Student: The target is an AMMECR1 domain-containing protein from Fungi incertae sedis.

Target sequence: MNLEDGLREYALTSALHDTRFSPISLKEVPSLTCTVSLLTDFEAAVSHLDWEIGKHGVWIEFRGKRGERRTATFLPQIASEQGWTKLETIDQLLRKGGYHDEPTQEMYGAIKLTRYQSKKAELTYSEYVAME

Starting minibinder: MKLPLSSFPRNLILITITADGSSDPEDADLFDDPDADRVRTRVADLLRPLFAELEELLDEDEEYAVVAYVVRRR

Folding the sequences together gives this model.
Amino acid sequence: MNLEDGLREYALTSALHDTRFSPISLKEVPSLTCTVSLLTDFEAAVSHLDWEIGKHGVWIEFRGKRGERRTATFLPQIASEQGWTKLETIDQLLRKGGYHDEPTQEMYGAIKLTRYQSKKAELTYSEYVAME
Amino acid sequence: MKLPLSSFPRNLILITITADGSSDPEDADLFDDPDADRVRTRVADLLRPLFAELEELLDEDEEYAVVAYVVRRR
Repeated sequence: MNLEDGLREYALTSALHDTRFSPISLKEVPSLTCTVSLLTDFEAAVSHLDWEIGKHGVWIEFRGKRGERRTATFLPQIASEQGWTKLETIDQLLRKGGYHDEPTQEMYGAIKLTRYQSKKAELTYSEYVAME
Repeated sequence: MKLPLSSFPRNLILITITADGSSDPEDADLFDDPDADRVRTRVADLLRPLFAELEELLDEDEEYAVVAYVVRRR
């Protein structure tokens, strides 16, 4: 089994047999949209602002008030869809990771940011049928 | 979208399957859905061209983590 076939089989098993949510019914199939995203080009950033809105997803690691490790991420489209600046995005990531106080410059300087990109392909069931 | 990851893996493939409308909660007997094989076939049909489009970006010498979600639009 080649890599692509193995990935498809794993995805089918993970998505269709996961008991945490109801299974897709046959009546839902005509309305399905399937999106496959590959996260790529992971780079350590030199600062909490060393990334580009609309291009990069951002993953941060920081320390909470008790020194505990915390992380959060937003996919590339999130900041642009929300209309956030870079700093607003970082503030939202900190809140998502559990830090709710006003960040200090020391906090910002201690953030470890990893930026990444994504490549995606998307297809609706109706588009697939029209291709046949 | 929230990723349920405790650490950030490299080589991640995210698959989102989005359906319109609500599902019937009483179809929650997941063990014996007689339509499950047909649904699986239809989803597999969708995934094939998508993976073909991304094929040049996949490295057969790498290991990938796959995370798949079903999302229902309301």

All structures and effects on binding here are computed predictions, not laboratory measurements.

The first trial gives the binder methionine in place of Ile13, alanine in place of Ile15, histidine in place of Arg48 and lysine in place of Glu55. Is it worth synthesizing for tighter binding?

Tutor: No, it is predicted to bind far worse, with no reliable pose. In the starting binder's first strand, Ile13 touches target Leu7, and Ile15 rests against target Ala11 and Val36. Alanine may leave a hollow there, outweighing any relief from removing like charges near target Arg8 and Glu4.

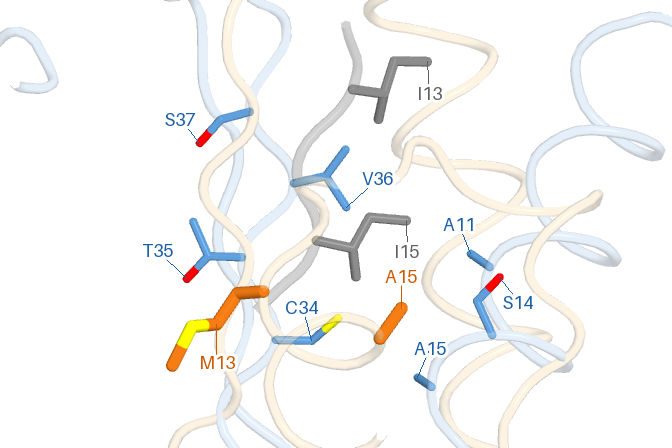
Methionine in place of Ile13 and alanine in place of Ile15, overlaid on the earlier pose, with old side chains gray, new ones orange and target residues, including Ala11 and Val36, blue. In every panel, a dashed line is a polar contact in that particular model; a bond that most other predictions lack is treated as absent in the text.

Student: Do lysine in place of Leu14 and aspartate in place of Leu46 improve binding, or are they a liability?

Tutor: They are a large predicted liability. Leu46, on the binder's helix, nestles among target Cys34, Leu123, Tyr125 and Tyr128. The variant has no dependable pose, but burying a charge among those largely nonpolar groups is probably costly.

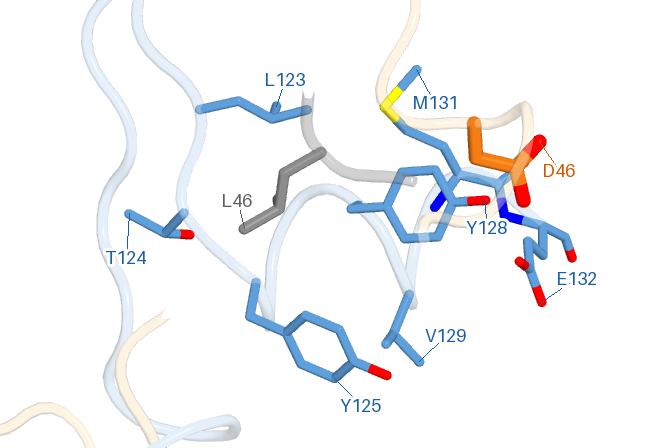
Aspartate in place of Leu46, overlaid on the earlier pose near target Leu123, Tyr125 and Tyr128.

Student: Is a variant with glutamate in place of Ile15, isoleucine in place of Leu30, glutamate in place of Asp45 and aspartate in place of Arg72 a gain or a loss?

Tutor: A large predicted loss, with no clear placement on the target. Binder Arg72 forms a salt bridge with target Glu28 and hydrogen bonds to the backbone of target Ser22 and Pro23. Aspartate would likely forfeit these and repel Glu28, while glutamate at binder position 15 brings charge into a nonpolar contact.

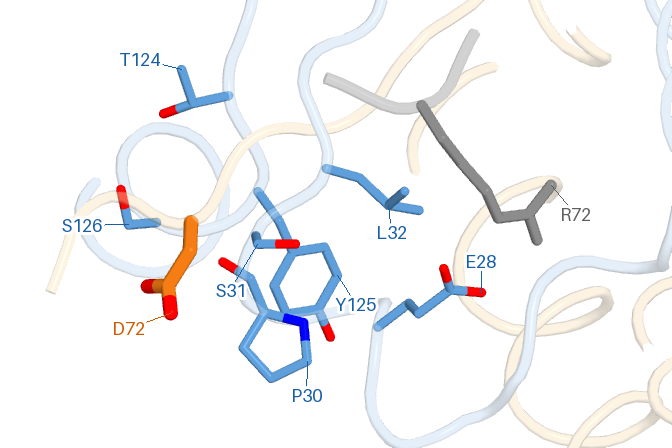
Aspartate in place of Arg72, overlaid on the earlier pose with target Glu28, Ser31 and Leu32.

Student: Do phenylalanine in place of Leu12, valine in place of Arg38, glutamine in place of Leu50 and leucine in place of Glu60 bring stronger binding than the working design's?

Tutor: No, predicted binding weakens sharply, and the pose becomes uncertain. The helix's Leu50 lies across target strand residues Cys34, Val36 and Ala121 through Leu123. Polar glutamine may suit that greasy patch poorly, though the other replacements could contribute.

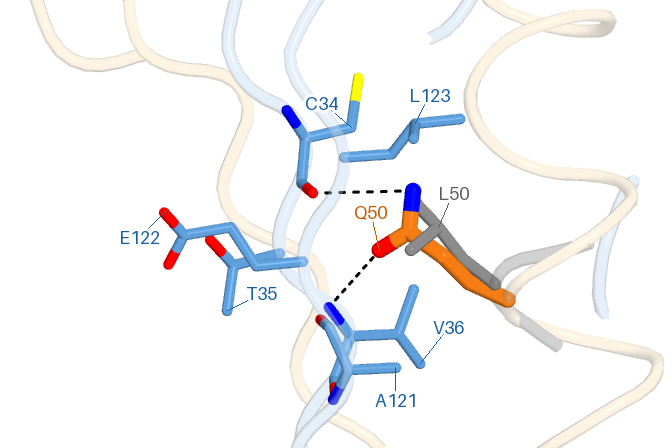
Glutamine in place of Leu50, with target Cys34, Val36 and Leu123.

Student: Do proline in place of Asn11, valine in place of Ala19 and aspartate in place of Leu30 improve or worsen binding?

Tutor: They improve predicted binding, and all three enter the working design. On the binder's first strand, Ala19 touches only target Glu28, whereas valine also reaches Ile24 and Leu32. Neighboring binder Asp20 gains a backbone-to-backbone hydrogen bond with target Ser31. In the binder's loops, Pro11 only grazes the target and Asp30 makes no lasting contact, so valine filling spare room is the likeliest explanation.

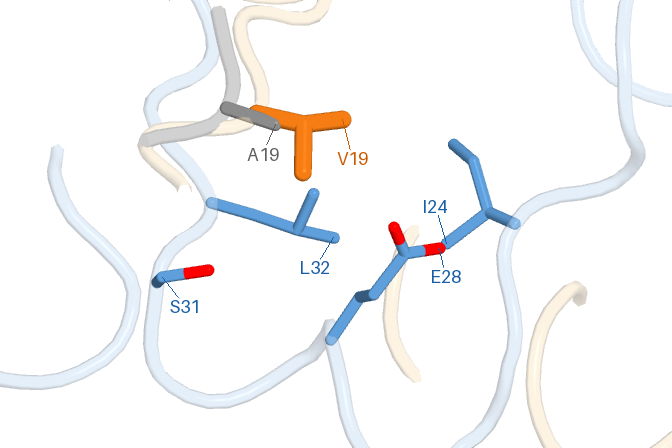
Valine in place of Ala19, with target Ile24, Glu28 and Leu32.

Student: With aspartate in place of Met1, phenylalanine in place of Leu14 and phenylalanine in place of Val19, how does the binder compare with the working design?

Tutor: It is predicted to bind far worse, without a trustworthy pose. The space beside target Ile24, Glu28 and Leu32 accepts alanine or valine but may be too small for an aromatic ring. The other replacements cannot be excluded as causes.

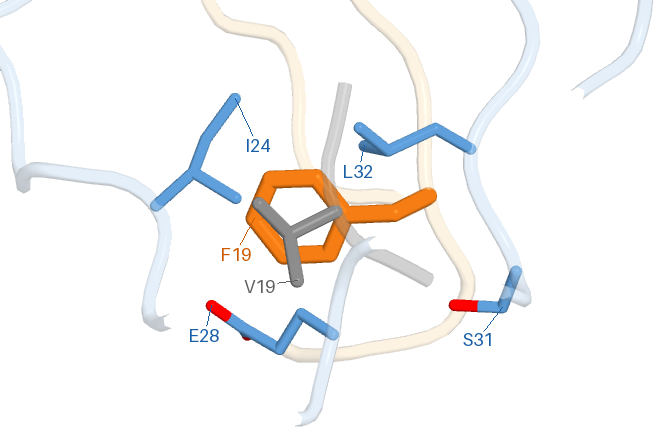
Phenylalanine in place of Val19, with target Ile24, Glu28 and Leu32.

Student: Is a variant with methionine in place of Thr18, tryptophan in place of Asp29 and tryptophan in place of Leu50 worth synthesizing?

Tutor: No, expected binding is much worse, and no convincing pose emerges. Binder Thr18 pairs with target Thr33 through its backbone, and binder Asp29 hardly meets the target. The stronger suspect is tryptophan at position 50, whose bulk could push the helix off target Cys34 and Val36.

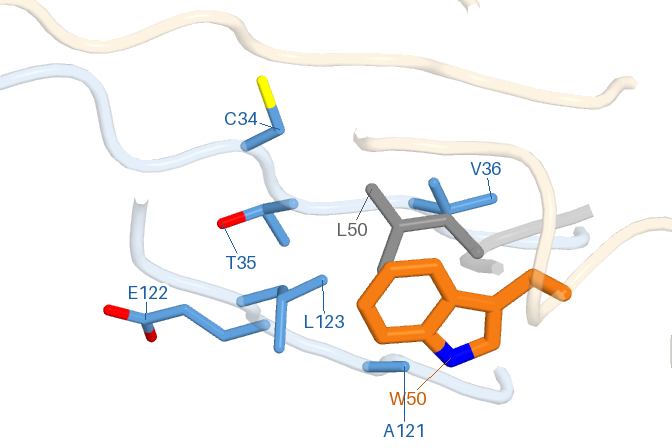
Tryptophan in place of Leu50, with target Cys34, Val36 and Ala121.

Student: Do tryptophan in place of Asp33, tryptophan in place of Arg42 and methionine in place of Leu54 help, or are they a liability?

Tutor: They are a severe predicted liability. Binder Arg42 leans on target Val29 and hydrogen bonds to Tyr125, while binder Leu54 meets target Val36, Lys119 and Ala121. A rigid ring may be unable to reproduce arginine's contacts, but without a reliable pose that remains conjecture.

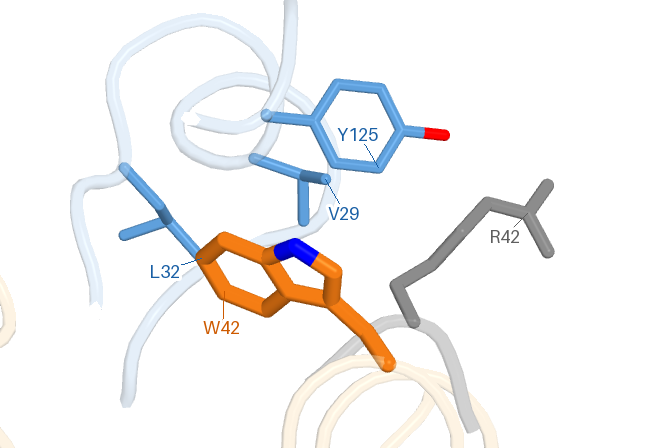
Tryptophan in place of Arg42, overlaid on the earlier pose near target Val29 and Tyr125.

Student: Are leucine in place of Phe8, methionine in place of Ile13 and threonine in place of Ile17 a gain or a loss?

Tutor: A large computed loss, leaving the pose unresolved. The binder's loop residue Phe8 touches a broad target patch including Leu39, Phe42, Trp59 and Tyr116, and its Ile17 meets target Leu32 and Cys34. Smaller leucine and more polar threonine could each weaken that packing.

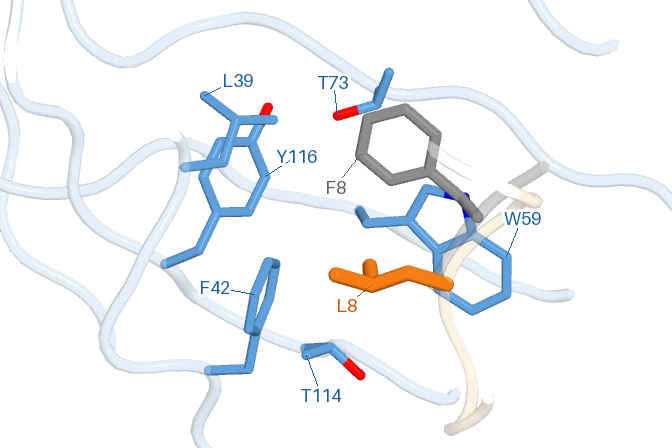
Leucine in place of Phe8, with target Phe42, Trp59 and Tyr116.

Student: Do glycine in place of Arg10 and methionine in place of Leu46 bring stronger binding?

Tutor: Yes, stronger binding is predicted, and both join the working design. Methionine keeps leucine's contacts with target Cys34, Tyr125 and Tyr128, trading Leu123 for Leu32 and Thr124. Its flexible, nonpolar chain may fit this pocket better. Binder Pro49 also gains target Met131, though some packing elsewhere disappears. Binder position 10 only brushes target Phe42 either way, but glycine could matter through loop shape.

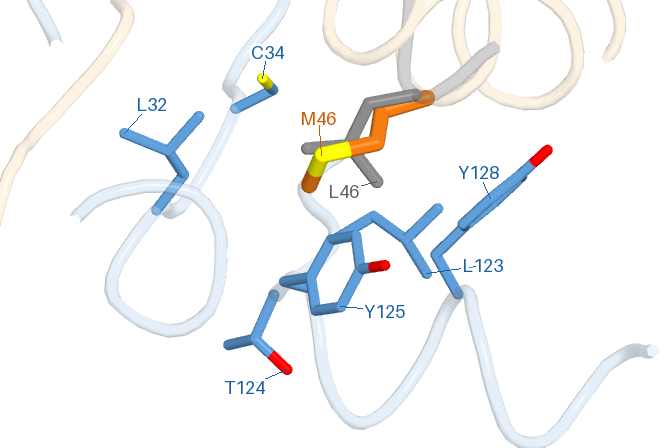
Methionine in place of Leu46, with target Leu32, Cys34, Tyr125 and Tyr128.

Student: Do glutamine in place of Met1 and isoleucine in place of Val66 improve or worsen binding?

Tutor: Neither; the prediction is neutral, so the working design stays. On the binder's second strand, isoleucine keeps valine's contacts with target Leu7 and Ala11 and adds Arg8. Binder position 1 loses a backbone hydrogen bond to target Lys96. These effects may cancel, or both may be small.

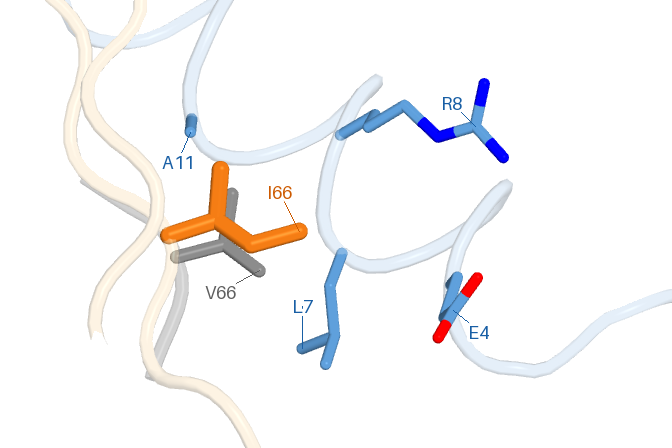
Isoleucine in place of Val66, with target Leu7, Arg8 and Ala11.

Student: With serine in place of Leu12, lysine in place of Arg40, glycine in place of Asp45 and tyrosine in place of Phe51, how does the binder compare?

Tutor: It is predicted to bind better, and all four are carried forward. Lysine keeps arginine's salt bridge to target Glu9, now hydrogen bonds to target Thr13 and adds packing against target Leu12. Serine preserves the backbone pairing with target Leu39, tyrosine retains contact with target Arg8 and Val36, and glycine largely gives up target Tyr128. Lysine is a plausible contributor, but this trial does not isolate it.

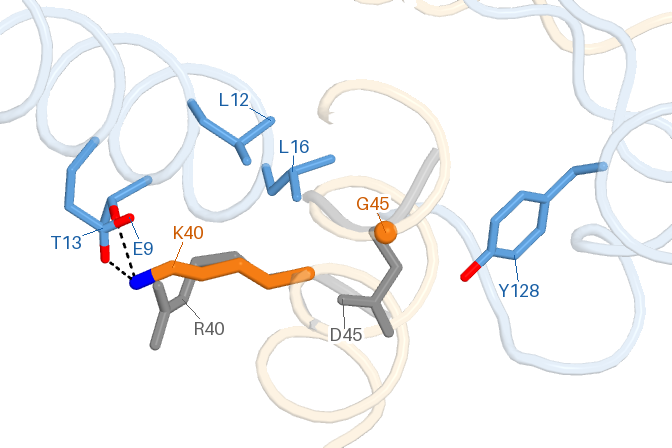
Lysine in place of Arg40 and glycine in place of Asp45, with target Glu9, Thr13 and Tyr128.

Student: Is a variant with serine in place of Leu3 and tyrosine in place of Leu50 worth synthesizing?

Tutor: No, it is modelled to bind far worse. Tyrosine still touches target Ala121 and Leu123 but loses Cys34, Thr35, Val36 and Glu122. Binder Leu47, Tyr51 and Glu53 also shed contacts, suggesting that the ring unseats the helix. Serine additionally loses leucine's contact with target Leu75.

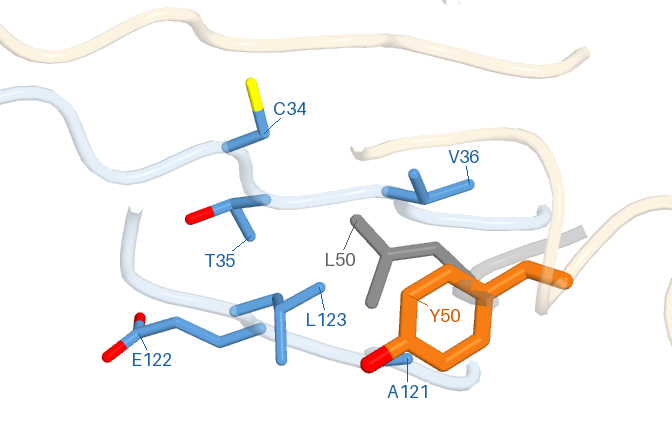
Tyrosine in place of Leu50, with target Cys34, Val36, Ala121 and Leu123.

Student: Do histidine in place of Ser23 and leucine in place of Ala36 improve binding, or are they a liability?

Tutor: Neither; predicted binding is about the same, and they are not kept. Histidine gives a previously unengaged loop position a hydrogen bond to target Glu28, while leucine touches target His17 as alanine does. The contacts do not explain why the added bond brings no benefit.

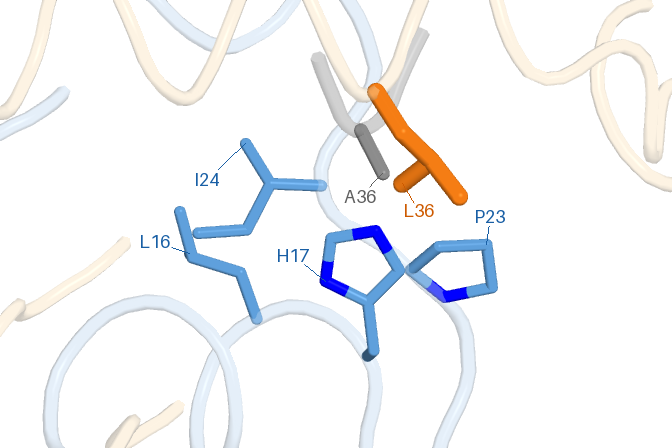
Leucine in place of Ala36, with target Leu16 and His17.

Student: Are lysine in place of Leu14 and histidine in place of Val43 a gain or a loss?

Tutor: A heavy predicted loss, with no settled pose. The helix's Val43 sits against target Leu12, where larger, polar histidine may not fit. Binder Leu14 pairs with the backbone of target Ser37 and touches Leu39. Every variant replacing it fares badly, though always alongside another suspect.

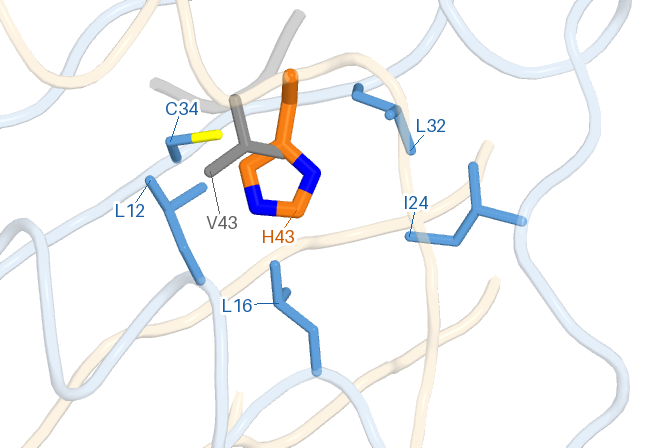
Histidine in place of Val43, with target Leu12, Leu16 and Leu32.

Student: Do arginine in place of Ala36, glutamate in place of Ala44 and arginine in place of Glu53 bring stronger binding?

Tutor: No; predicted binding roughly matches the working design, which stays. Binder Arg36 adds a hydrogen bond to the backbone of target His17, perhaps offset by binder Glu44 approaching the like-charged target Glu9. Binder position 53 touches target Ala121 with either charge.

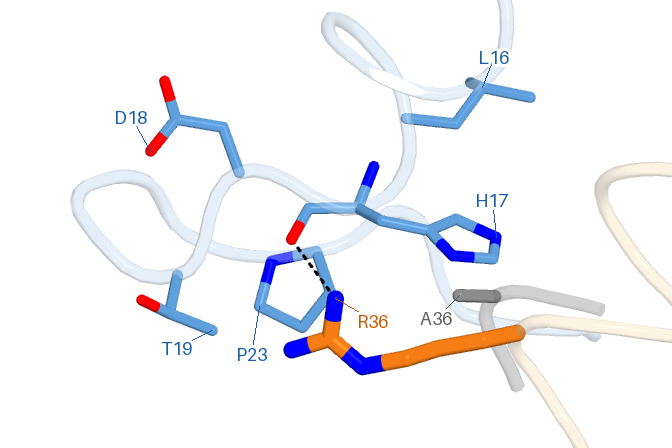
Arginine in place of Ala36, with target Leu16, His17 and Asp18.

Student: Which design is best overall, and what does this target want from a binder?

Tutor: The best carries Gly10, Pro11, Ser12, Val19, Asp30, Lys40, Gly45, Met46 and Tyr51. It has a confidently modelled interface and is predicted to bind far better than the start.

Final sequence: MKLPLSSFPGPSILITITVDGSSDPEDADDFDDPDADRVKTRVAGMLRPLYAELEELLDEDEEYAVVAYVVRRR

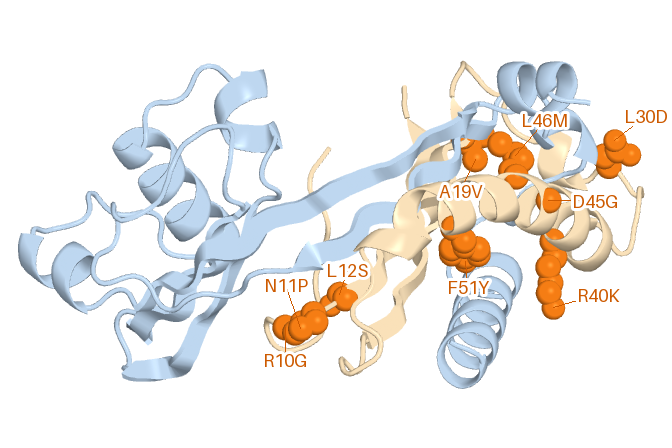
The whole final complex, with the target pale blue, the binder pale orange and side chains that differ from the start as orange spheres.

Tutor: The predictions favor a binder strand whose backbone at positions 12, 14, 16, 18 and 20 pairs with the target from Leu39 back to Ser31, beside a helix with a closely fitting nonpolar face. On the binder's strand, they favor keeping Leu14, Ile15 and Ile17, with compact valine at 19. On its helix, they favor small Val43, flexible Met46 and leucines at 50 and 54. Around that core, they favor positive side chains at binder positions 40 and 72, facing target Glu9 and Glu28.

Because the replacements come in groups, individual preferences remain inferences. The predictions argue against negative charge at binder positions 15, 46 and 72, polar side chains at 17, 43 and 50, and bulky rings at 19, 42 and 50. They favor a snug nonpolar fit over extra hydrogen bonds at the rim.